The target is an FAD-binding FR-type domain-containing protein from an Actinomycetales bacterium, possibly just one domain of it.

Target sequence: MTVAASLAITARAAGFIARTKVMFARPVVEIGGIVHEFNWLTTHRFVMRPGPQRITVYFKRKESTGAHATTTIDVLPGETVHLVATLEGKGRFSLKMRRDRMDPRTADRAV

Starting antibody Fv: VH: QVQLVQSGAEVKKTGSSVKVSCKASGYTFNYFELHWVRQAPGQALEWMGHFIFGLGTSKYNDKFKGRVTLTVDRSMSTAYMELSSLRSEDTAMYYCKTMFYNGEYWGQGTMVTVSS VL: DIVMTQSPDSLAVSLGERATINCKSSQSLYDDDFYDDNLTWYQQKPGQPPKLLIYWASNRASGVPDRFSGSGSGTDFTLTISSLQAEDVAVYYCQNLYNPPLTFGQGTKVEIK

The predicted pose of the binder on its target:
């Protein structure tokens, strides 16, 4: 029985230009080929298989996507990797990660 | 849906100040920015400034240089625009608006009338 | 400051006919980091706040009828109402979203002929 791993992700925009661009866009994370749309400014947790996982973050508009940023993480059983994805004024996401073991006191807040 | 409800009409004298409130209701707060726009009777829309929730700071149109202060009370879900040293040309409808992922929302407007 | 100039100031169009509104900016609004033009169009009816019609020059906002379309790039932009309806009588504004101050055009009043 394999203990699940998790990705906790927050998407945000830095600076005026990027903030105007997210008004009509949704953040998207692709985890090992599975696509998830989520919301800006709140932390979303996705359960995933342990081991090497390709993570791609981008934004989606009605008719287009942009700012694709890709990284690969090797996630241990029971581990939560925290990712902050920041859309920068130059039209790209910067991805910053922290590794942590699963914290049973961490609760998803309604948004 | 998000609703923005603004405070009622104001009649003010030249040289005084006005503080307009903009209360968000009905929803989960997920603001990127809150903007203020005014419109003198029969005139074009004029951008006054915005409050940036992520930084807790404001940026202003230099035209209003030092006369506009934008603040937020998160516990009351209410934004405020204060305009000081009022002049007759500040007579206008004042709007707040937000930006969200799925559109933008406007308040109903607050008429401010400035007389000597 | 970026100056936004609309033409015409007013426009009378027969019901069901095409209405065309132009907007020129004093500087390019094209963002080569995001590959779009930072220009919005608003509709405003008397006694109401503005309503967003078009964002990034050509993208129709949610709930906006198909008869509204935006086009143009750089400094020259157009709002087109393909078949004017009675409820389209309003003042239309373009707005720069490229750099603060986020200036508006002077507006174009559309009426039924």
């Amino acid at each position: 029985m394999t203990v699940a791993a998790s990705l906790a992700i927050t998407a945000r925009a830095a600076g005026f230009i990027a903030r105007t661009k997210v008004m009509f866009a949704r953040p998207v994370v692709e985890i090992g080929g599975i696509v998830h749309e989520f919301n800006w400014l709140t932390t979303h947790r996705f359960v995933m298989r342990p081991g090497p996982q390709r993570i791609t973050v981008y934004f989606k508009r009605k008719e287009s996507t942009g700012a694709h940023a890709t990284t690969t993480i090797d996630v241990l059983p029971g581990e939560t990797v925290h990712l902050v994805a920041t859309l920068e004024g130059k039209g790209r996401f910067s991805l910053k990660m922290r590794r942590d073991r699963m914290d049973p006191r961490t609760a998803d807040r309604a948004v | 849906q998000v609703q923005l409800v603004q405070s009622g009409a104001e009649v003010k004298k030249t040289g005084s100040s006005v503080k307009v409130s903009c209360k968000a209701s009905g929803y989960t707060f997920n603001y990127f920015e809150l903007h203020w726009v005014r419109q003198a009777p029969g005139q074009a829309l004029e951008w006054m400034g915005h409050f940036i929730f992520g930084l807790g700071t404001s940026k202003y149109n230099d035209k209003f240089k030092g006369r506009v202060t934008l603040t937020v009370d998160r516990s009351m879900s209410t934004a405020y625009m204060e305009l000081s040293s009022l002049r007759s040309e500040d007579t206008a409808m004042y709007y707040c608006k937000t930006m969200f992922y799925n559109g933008e929302y406007w308040g109903q407007g607050t008429m401010v009338t400035v007389s000597s | 400051d970026i100056v936004m100039t609309q033409s015409p100031d007013s426009l009378a169009v027969s019901l069901g006919e095409r209405a065309t509104i132009n907007c020129k900016s004093s500087q390019s609004l094209y963002d080569d980091d995001f590959y779009d033009d930072n220009l919005t169009w608003y509709q405003q009816k008397p006694g109401q706040p503005p309503k967003l019609l078009i964002y990034w020059a050509s993208n129709r906002a949610s709930g906006v009828p198909d008869r509204f379309s935006g086009s143009g790039s750089g400094t020259d932009f157009t709002l087109t109402i393909s078949s004017l309806q009675a409820e389209d009588v309003a003042v239309y504004y373009c707005q720069n979203l490229y750099n603060p101050p986020l200036t508006f055009g002077q507006g174009t009043k559309v009426e039924i002929k």

Heavy and light chain residues carry the prefixes H: and L:, and unprefixed residues belong to the target. Numbering runs sequentially along each chain. All structures and binding changes here are computed from predicted interfaces, not measured.

The site centers on a helix running from Phe16 to Val22 and the loop after it, which holds Met23 and Phe24. The heavy chain meets Arg19 and reaches Trp40 and Leu41. The light chain surrounds Lys21 and sets L:Phe34 among Ile17, Ala18, Phe59 and Leu87. Each step is compared with the incumbent, the best design so far.

## Step 1: L:p.Asp33Asn

L:Asp33, in CDR-L1, rests against Lys90. The amide is predicted to be tolerated, with no real gain, so the incumbent stays. L:Asn33 keeps that contact, although L:Phe34 loses Ala18. The position probably supplies packing more than charge.

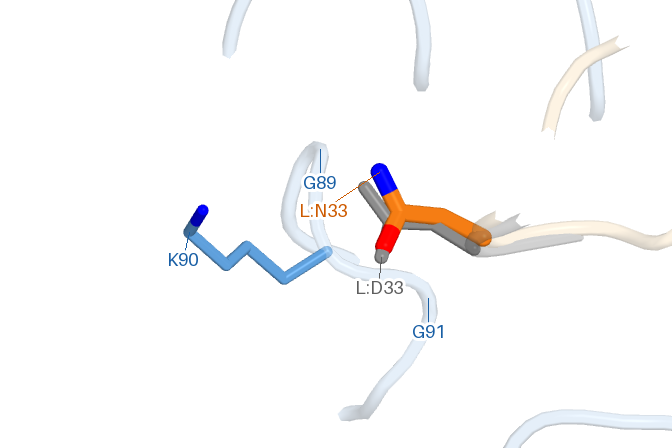
L:p.Asp33Asn beside Gly89, Lys90 and Gly91, with the old side chain gray, the new one orange and target residues blue. Dashes in these pictures mark polar contacts in a single prediction; the discussion ignores those that don't recur across predictions.

## Step 2: H:p.Thr28Val + L:p.Asp36Arg

H:Thr28 has no lasting target contact, while L:Asp36 forms salt bridges with Lys21 and Arg61. The pair is predicted to destabilize the complex severely and is dropped. No reliable binding pose emerges. Placing a cation between basic residues is the likely cause, though the valine is not tested separately.

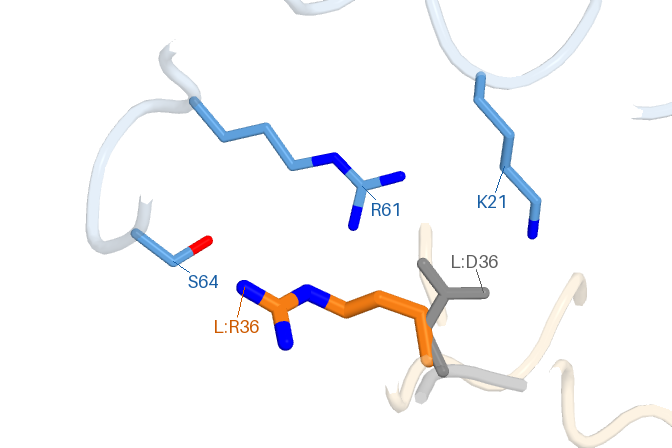
L:p.Asp36Arg near Lys21, Arg61 and Ser64, with the variant laid onto the earlier design's pose.

## Step 3: H:p.Leu55Glu

H:Leu55, in CDR-H2, only grazes Arg19. This substitution is expected to enhance affinity, and the variant becomes the incumbent. H:Glu55 makes no persistent contact, so direct interactions do not explain the gain. An acid may simply suit these basic surroundings better than a little-used hydrophobic side chain.

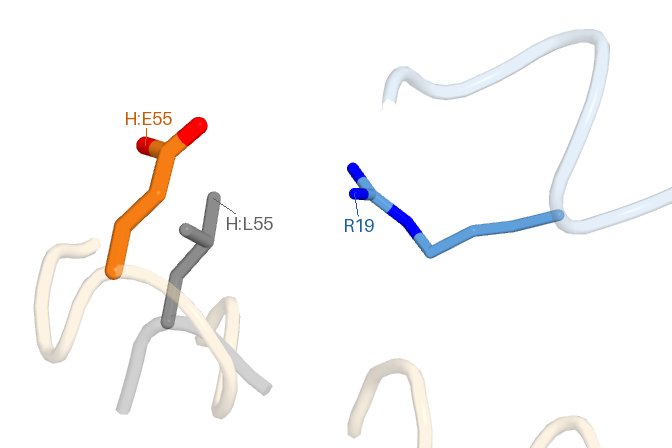
H:p.Leu55Glu shown with Arg19.

## Step 4: L:p.Asp31His + L:p.Leu102Lys

In the incumbent, L:Asp31 brushes Ile17 and Lys21, and L:Leu102 of CDR-L3 packs against Phe16. The variant comes out far behind in the prediction and is discarded. Its placement on the target is uncertain. Removing an acid near Lys21 and putting a charge against Phe16 could each be costly.

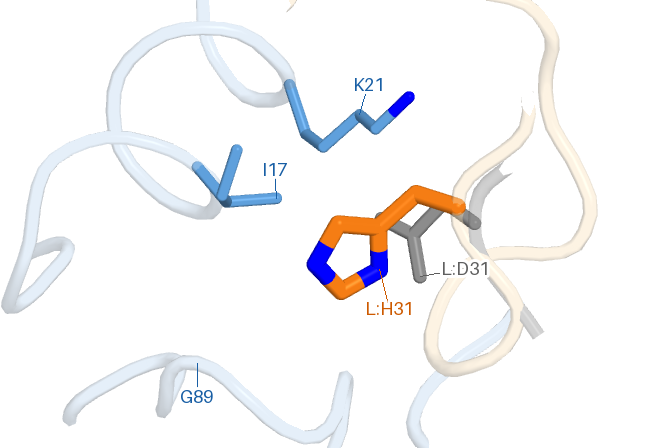
L:p.Asp31His shown with Ile17, Lys21 and Gly89.

## Step 5: H:p.Tyr101Phe + L:p.Tyr55Phe

H:Tyr101, in CDR-H3, lies against Trp40 and shares a backbone hydrogen bond with Phe24. The framework residue L:Tyr55 also contacts Phe24. Removing both hydroxyls is computed to be unfavorable, and the tyrosines stay. The phenylalanines preserve those contacts, but H:Phe32 loses Trp40. A subtle packing shift is possible, though the contacts leave the cause unclear.

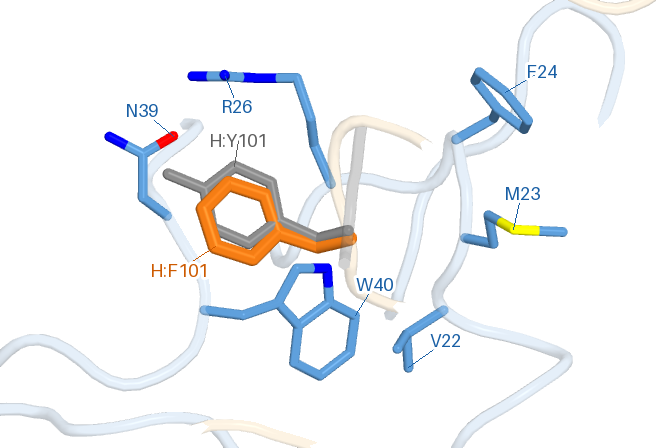
H:p.Tyr101Phe among Val22, Met23, Phe24, Arg26, Asn39 and Trp40.

## Step 6: H:p.Ile52Val + H:p.Gly54Glu + L:p.Asn38Ala

H:Ile52 skims Arg19, H:Gly54 has no regular partner, and L:Asn38 hydrogen-bonds to Lys21. Together the substitutions are predicted to be highly damaging, and the incumbent stands.

H:Val52 still skims Arg19, and H:Glu54 gains salt bridges with Arg12 and Arg19. However, L:Ala38 cannot make the hydrogen bond, L:Asp36 stops packing against Lys21, and L:Phe34 and H:Phe32 lose Ile17 and Trp40, respectively. A disturbed Lys21 site may outweigh the new ion pairs.

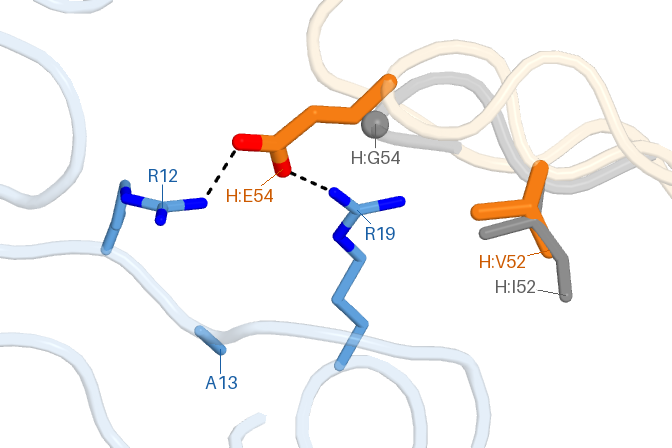
H:p.Gly54Glu and H:p.Ile52Val near Arg12, Ala13 and Arg19, with the old binder laid onto the new pose.

## Step 7: L:p.Asp36Gln

L:Asp36 packs against Lys21 and pairs with the charges of both Lys21 and Arg61. Glutamine is expected to reduce affinity and is not kept. It trades the salt bridges for a hydrogen bond to the Lys21 backbone. Farther away, H:Glu33 loses its salt bridge with Arg19, and H:Phe32 leaves Val22 and Trp40. This lone substitution suggests that the carboxylate helps seat the whole Fv.

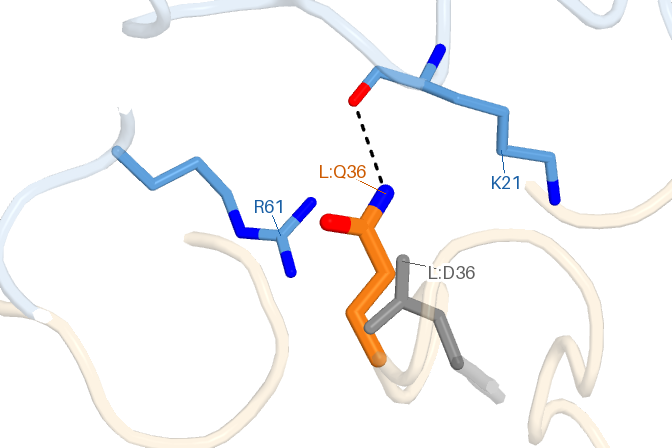
L:p.Asp36Gln shown with Lys21 and Arg61.

## Step 8: H:p.Met99Arg

H:Met99, in CDR-H3, sits against Thr20 and Met23. The prediction puts arginine about level with it, so methionine remains. H:Arg99 keeps both contacts, reaches Phe16 and hydrogen-bonds to Thr20. Its long aliphatic stem probably stands in for methionine, while the cost of sheltering a charge may cancel the added interactions.

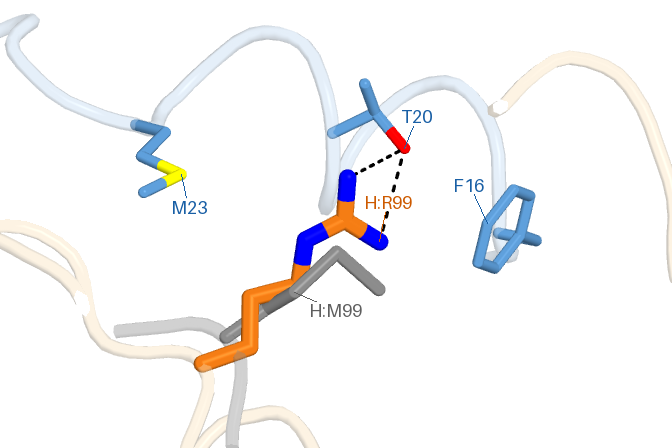
H:p.Met99Arg shown with Phe16, Thr20 and Met23.

## Step 9: H:p.Asn30Arg + H:p.Asn102Phe + L:p.Asp36Asn

H:Asn30 touches Leu41, H:Asn102 has a backbone hydrogen bond with Met23, and L:Asp36 bridges Lys21 and Arg61. This combination is predicted to destabilize the complex and is set aside.

H:Arg30 only grazes Asp108 and Arg109. H:Phe102 contacts Leu41, while H:Phe32 loses Val22, Trp40 and Leu41. L:Asn36 retains just faint contact with its basic neighbors. The lost salt bridges echo step 7, but the heavy chain rearrangement may also contribute.

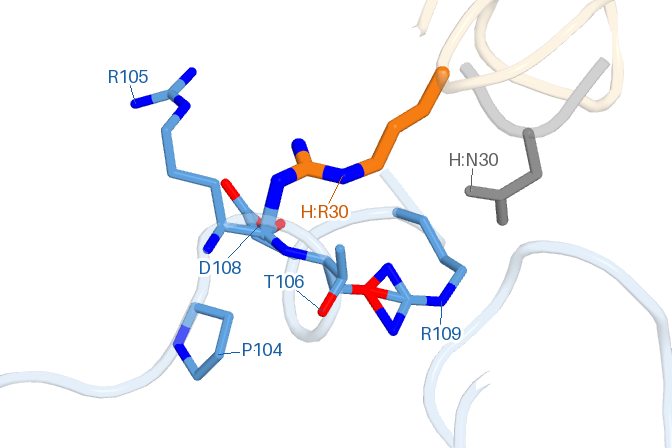
H:p.Asn30Arg near Arg105, Asp108 and Arg109, with the old binder laid onto the new pose.

## Step 10: H:p.Gly54Glu + H:p.Gly56Asp + H:p.Tyr101Ser

Neither CDR-H2 glycine has a steady target contact, while H:Tyr101 engages Trp40 and the Phe24 backbone. The variant comes out ahead in the prediction, and all three substitutions enter the incumbent.

H:Glu54 packs against Arg12 and forms a salt bridge with it. H:Asp56 finds no partner, and H:Ser101 lightly touches Met23 and Phe24. The ion pair is a plausible source of the gain, though it is not isolated. Its return here suggests that the trouble in step 6 lay with the accompanying substitutions.

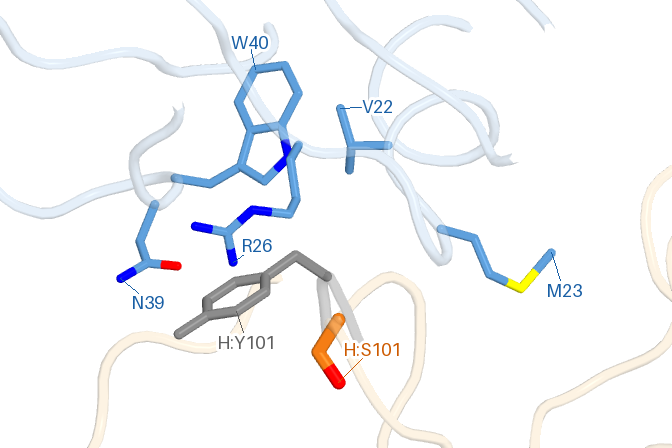
H:p.Tyr101Ser among Val22, Met23, Arg26, Asn39 and Trp40.

## Step 11: H:p.Phe32Ser + H:p.Glu54Gln + L:p.Asp36Tyr

H:Phe32, in CDR-H1, now packs against Ala13, Arg19, Val22, Trp40 and Leu41. H:Glu54 pairs with Arg12, and L:Asp36 with Lys21 and Arg61. Replacing all three is computed to be strongly unfavorable, so none is adopted. The model finds no convincing pose. Hydrophobic packing and salt bridges are removed together, and their shares cannot be separated.

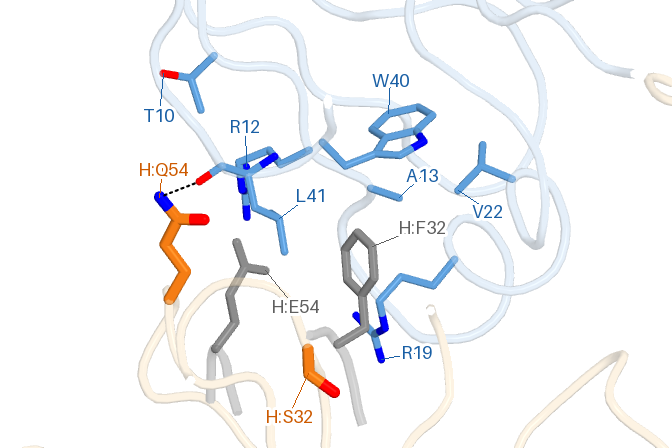
H:p.Phe32Ser and H:p.Glu54Gln shown with Arg12, Ala13, Arg19, Val22, Trp40 and Leu41.

## Step 12: H:p.Glu54Arg + L:p.Leu97Glu

H:Glu54 holds Arg12, and L:Leu97 of CDR-L3 sits at the fringe of Phe16, Thr20 and Met23. A large drop in affinity is expected, and the incumbent is unchanged. The variant cannot be placed with confidence. Repulsion from Arg12 and an acid beside a largely nonpolar patch are both plausible causes.

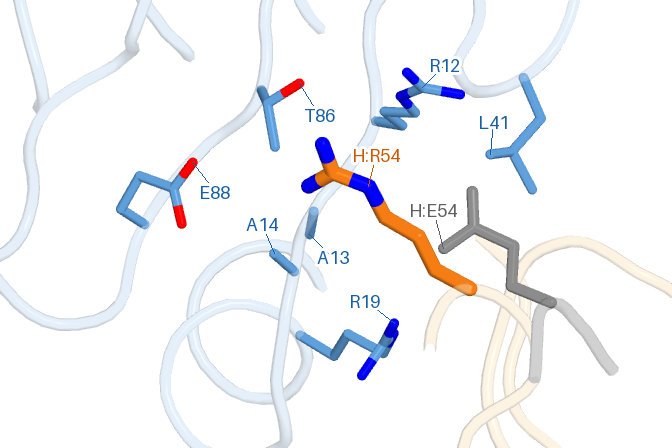
H:p.Glu54Arg shown with Arg12, Ala13, Ala14, Arg19 and Leu41.

## Step 13: L:p.Leu97Ile

L:Leu97 makes only glancing contact with Phe16, Thr20 and Met23. Its isomer is predicted to be tolerated without advantage, and leucine stays. L:Ile97 still brushes Phe16 and Thr20, while neighboring L:Tyr98 picks up Ile17. Exact shape seems to matter little between these similar hydrophobic residues.

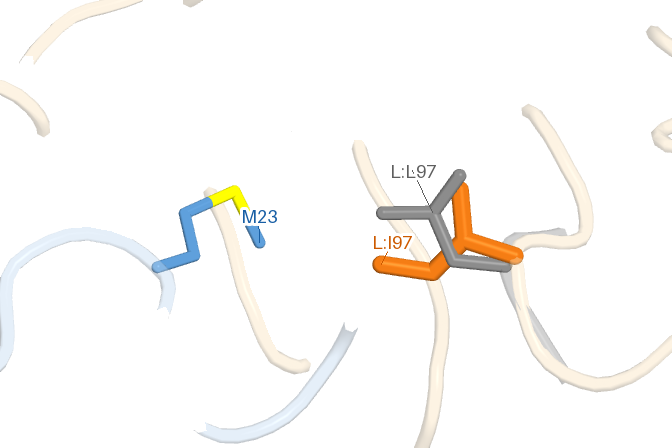
L:p.Leu97Ile shown with Met23.

## Step 14: H:p.Met99Trp + H:p.Glu104Leu

In the current incumbent, neither of these CDR-H3 residues contacts the target consistently. The pair is predicted to stabilize the complex and is carried forward. H:Trp99 packs against Thr20 and Met23, and H:Leu104 lightly touches Met23 and Phe24. Better nonpolar coverage around Met23 is the likely benefit, though either substitution could supply it.

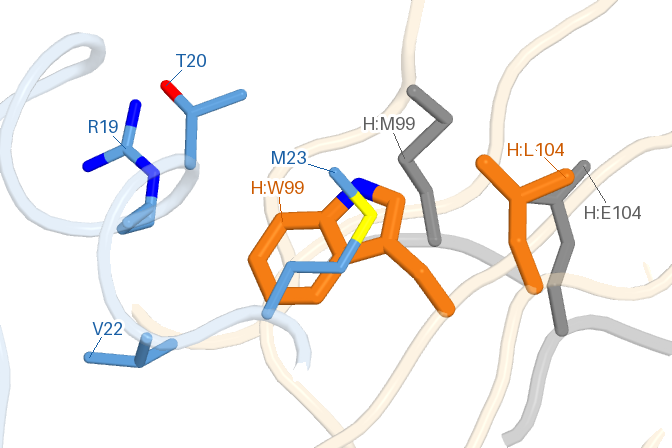
H:p.Met99Trp and H:p.Glu104Leu shown with Arg19, Thr20, Val22 and Met23.

## Step 15: H:p.Glu33Tyr + L:p.Asp36Tyr + L:p.Tyr55Pro

H:Glu33 forms a salt bridge with Arg19, L:Asp36 does so with Lys21 and Arg61, and L:Tyr55 lies against Phe24. The prediction leaves this variant far behind, and it is rejected. No dependable pose remains. Both chains lose an acidic partner for the helix, and proline may also distort the framework strand.

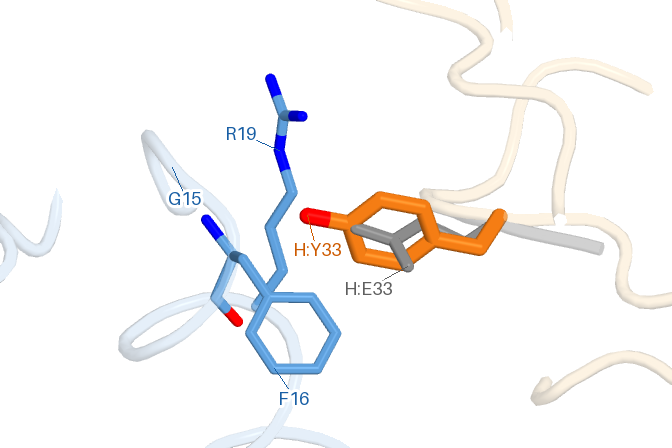
H:p.Glu33Tyr shown with Gly15, Phe16 and Arg19.

## Step 16: H:p.Phe32Leu

H:Phe32 spans Ala13, Arg19, Val22, Trp40 and Leu41. Leucine is computed to be roughly neutral and is not adopted. It keeps only Val22 and Leu41, while H:Glu33, L:Phe34 and L:Tyr98 gain packing elsewhere. A smaller hydrophobic side chain appears sufficient, perhaps helped by those adjustments.

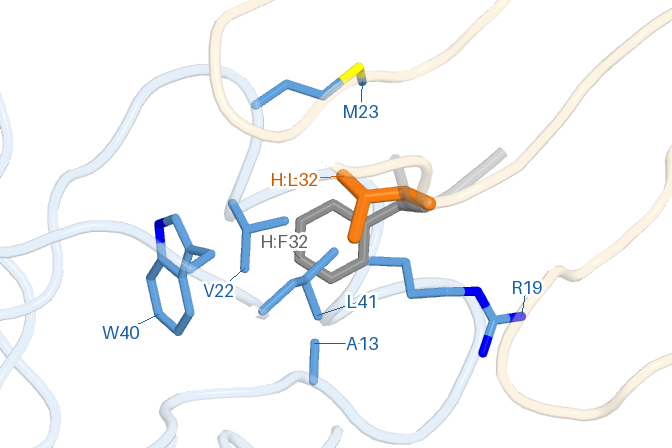
H:p.Phe32Leu among Ala13, Arg19, Val22, Met23, Trp40 and Leu41.

## Step 17: H:p.Phe100Asp

H:Phe100, in CDR-H3, has no stable contact with the target. Aspartate is predicted to be advantageous and joins the incumbent. Its backbone hydrogen-bonds to that of Phe24, and adjacent H:Trp99 gains a hydrogen bond to the Arg19 backbone, although L:Trp56 loses Arg61. Since the carboxylate has no direct partner, the benefit may come from letting the loop settle differently.

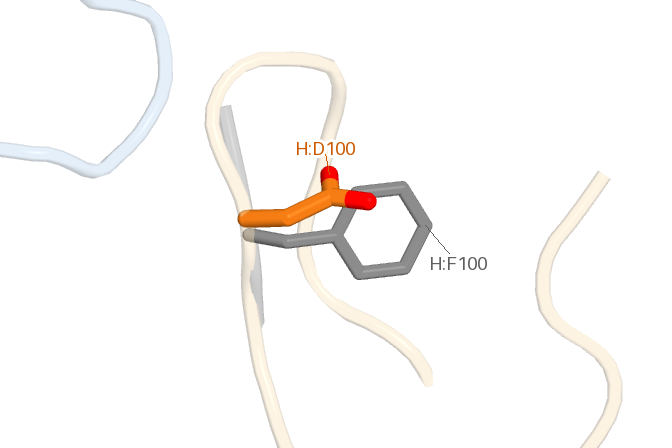
H:p.Phe100Asp, with no target residue close enough to be drawn.

## The resulting design

The step 17 variant is the best overall, far ahead of the start in the prediction and with a confidently modelled interface.

Final sequence: VH: QVQLVQSGAEVKKTGSSVKVSCKASGYTFNYFELHWVRQAPGQALEWMGHFIFEEDTSKYNDKFKGRVTLTVDRSMSTAYMELSSLRSEDTAMYYCKTWDSNGLYWGQGTMVTVSS VL: DIVMTQSPDSLAVSLGERATINCKSSQSLYDDDFYDDNLTWYQQKPGQPPKLLIYWASNRASGVPDRFSGSGSGTDFTLTISSLQAEDVAVYYCQNLYNPPLTFGQGTKVEIK

It carries H:p.Gly54Glu + H:p.Leu55Glu + H:p.Gly56Asp + H:p.Met99Trp + H:p.Phe100Asp + H:p.Tyr101Ser + H:p.Glu104Leu, with the light chain unchanged. In this model H:Glu55 forms a salt bridge with Arg19, and H:Ser101 also hydrogen-bonds to Phe24 through the backbone.

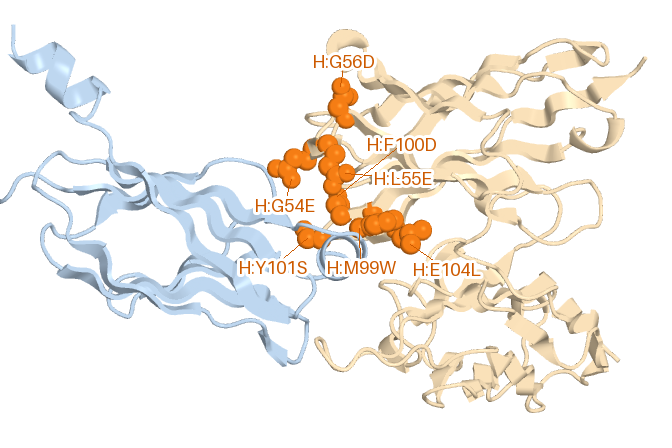
The final complex, with the target pale blue, the binder pale orange and side chains that differ from the start as orange spheres.

## What this target wants

The predictions favor acids facing the target's basic residues. The clearest case is L:Asp36 against Lys21 and Arg61, where every variant with a replacement falls behind. L:Asp31 and L:Asn38 complete the Lys21 site, H:Glu33 and H:Glu55 meet Arg19, and H:Glu54 meets Arg12.

Between these charges, the predictions favor hydrophobic side chains: phenylalanine or leucine at H:32 against Val22 and Leu41, H:Trp99 with H:Leu104 over Met23, L:Leu102 on Phe16, and L:Tyr55 on Phe24. L:Phe34 fills the patch around Ile17, Phe59 and Leu87, though it is never varied. The small polar residues H:Asp100 and H:Ser101 suit the stretch of CDR-H3 that pairs with the Phe24 backbone.

The predictions argue against neutralizing or reversing the salt-bridging acids, removing the L:Asn38 hydrogen bond, or placing charges at L:97 and L:102. Apart from the result at L:36, these warnings rest on combined substitutions and are less certain. Extra contacts alone, as with H:Arg99, need not improve predicted affinity.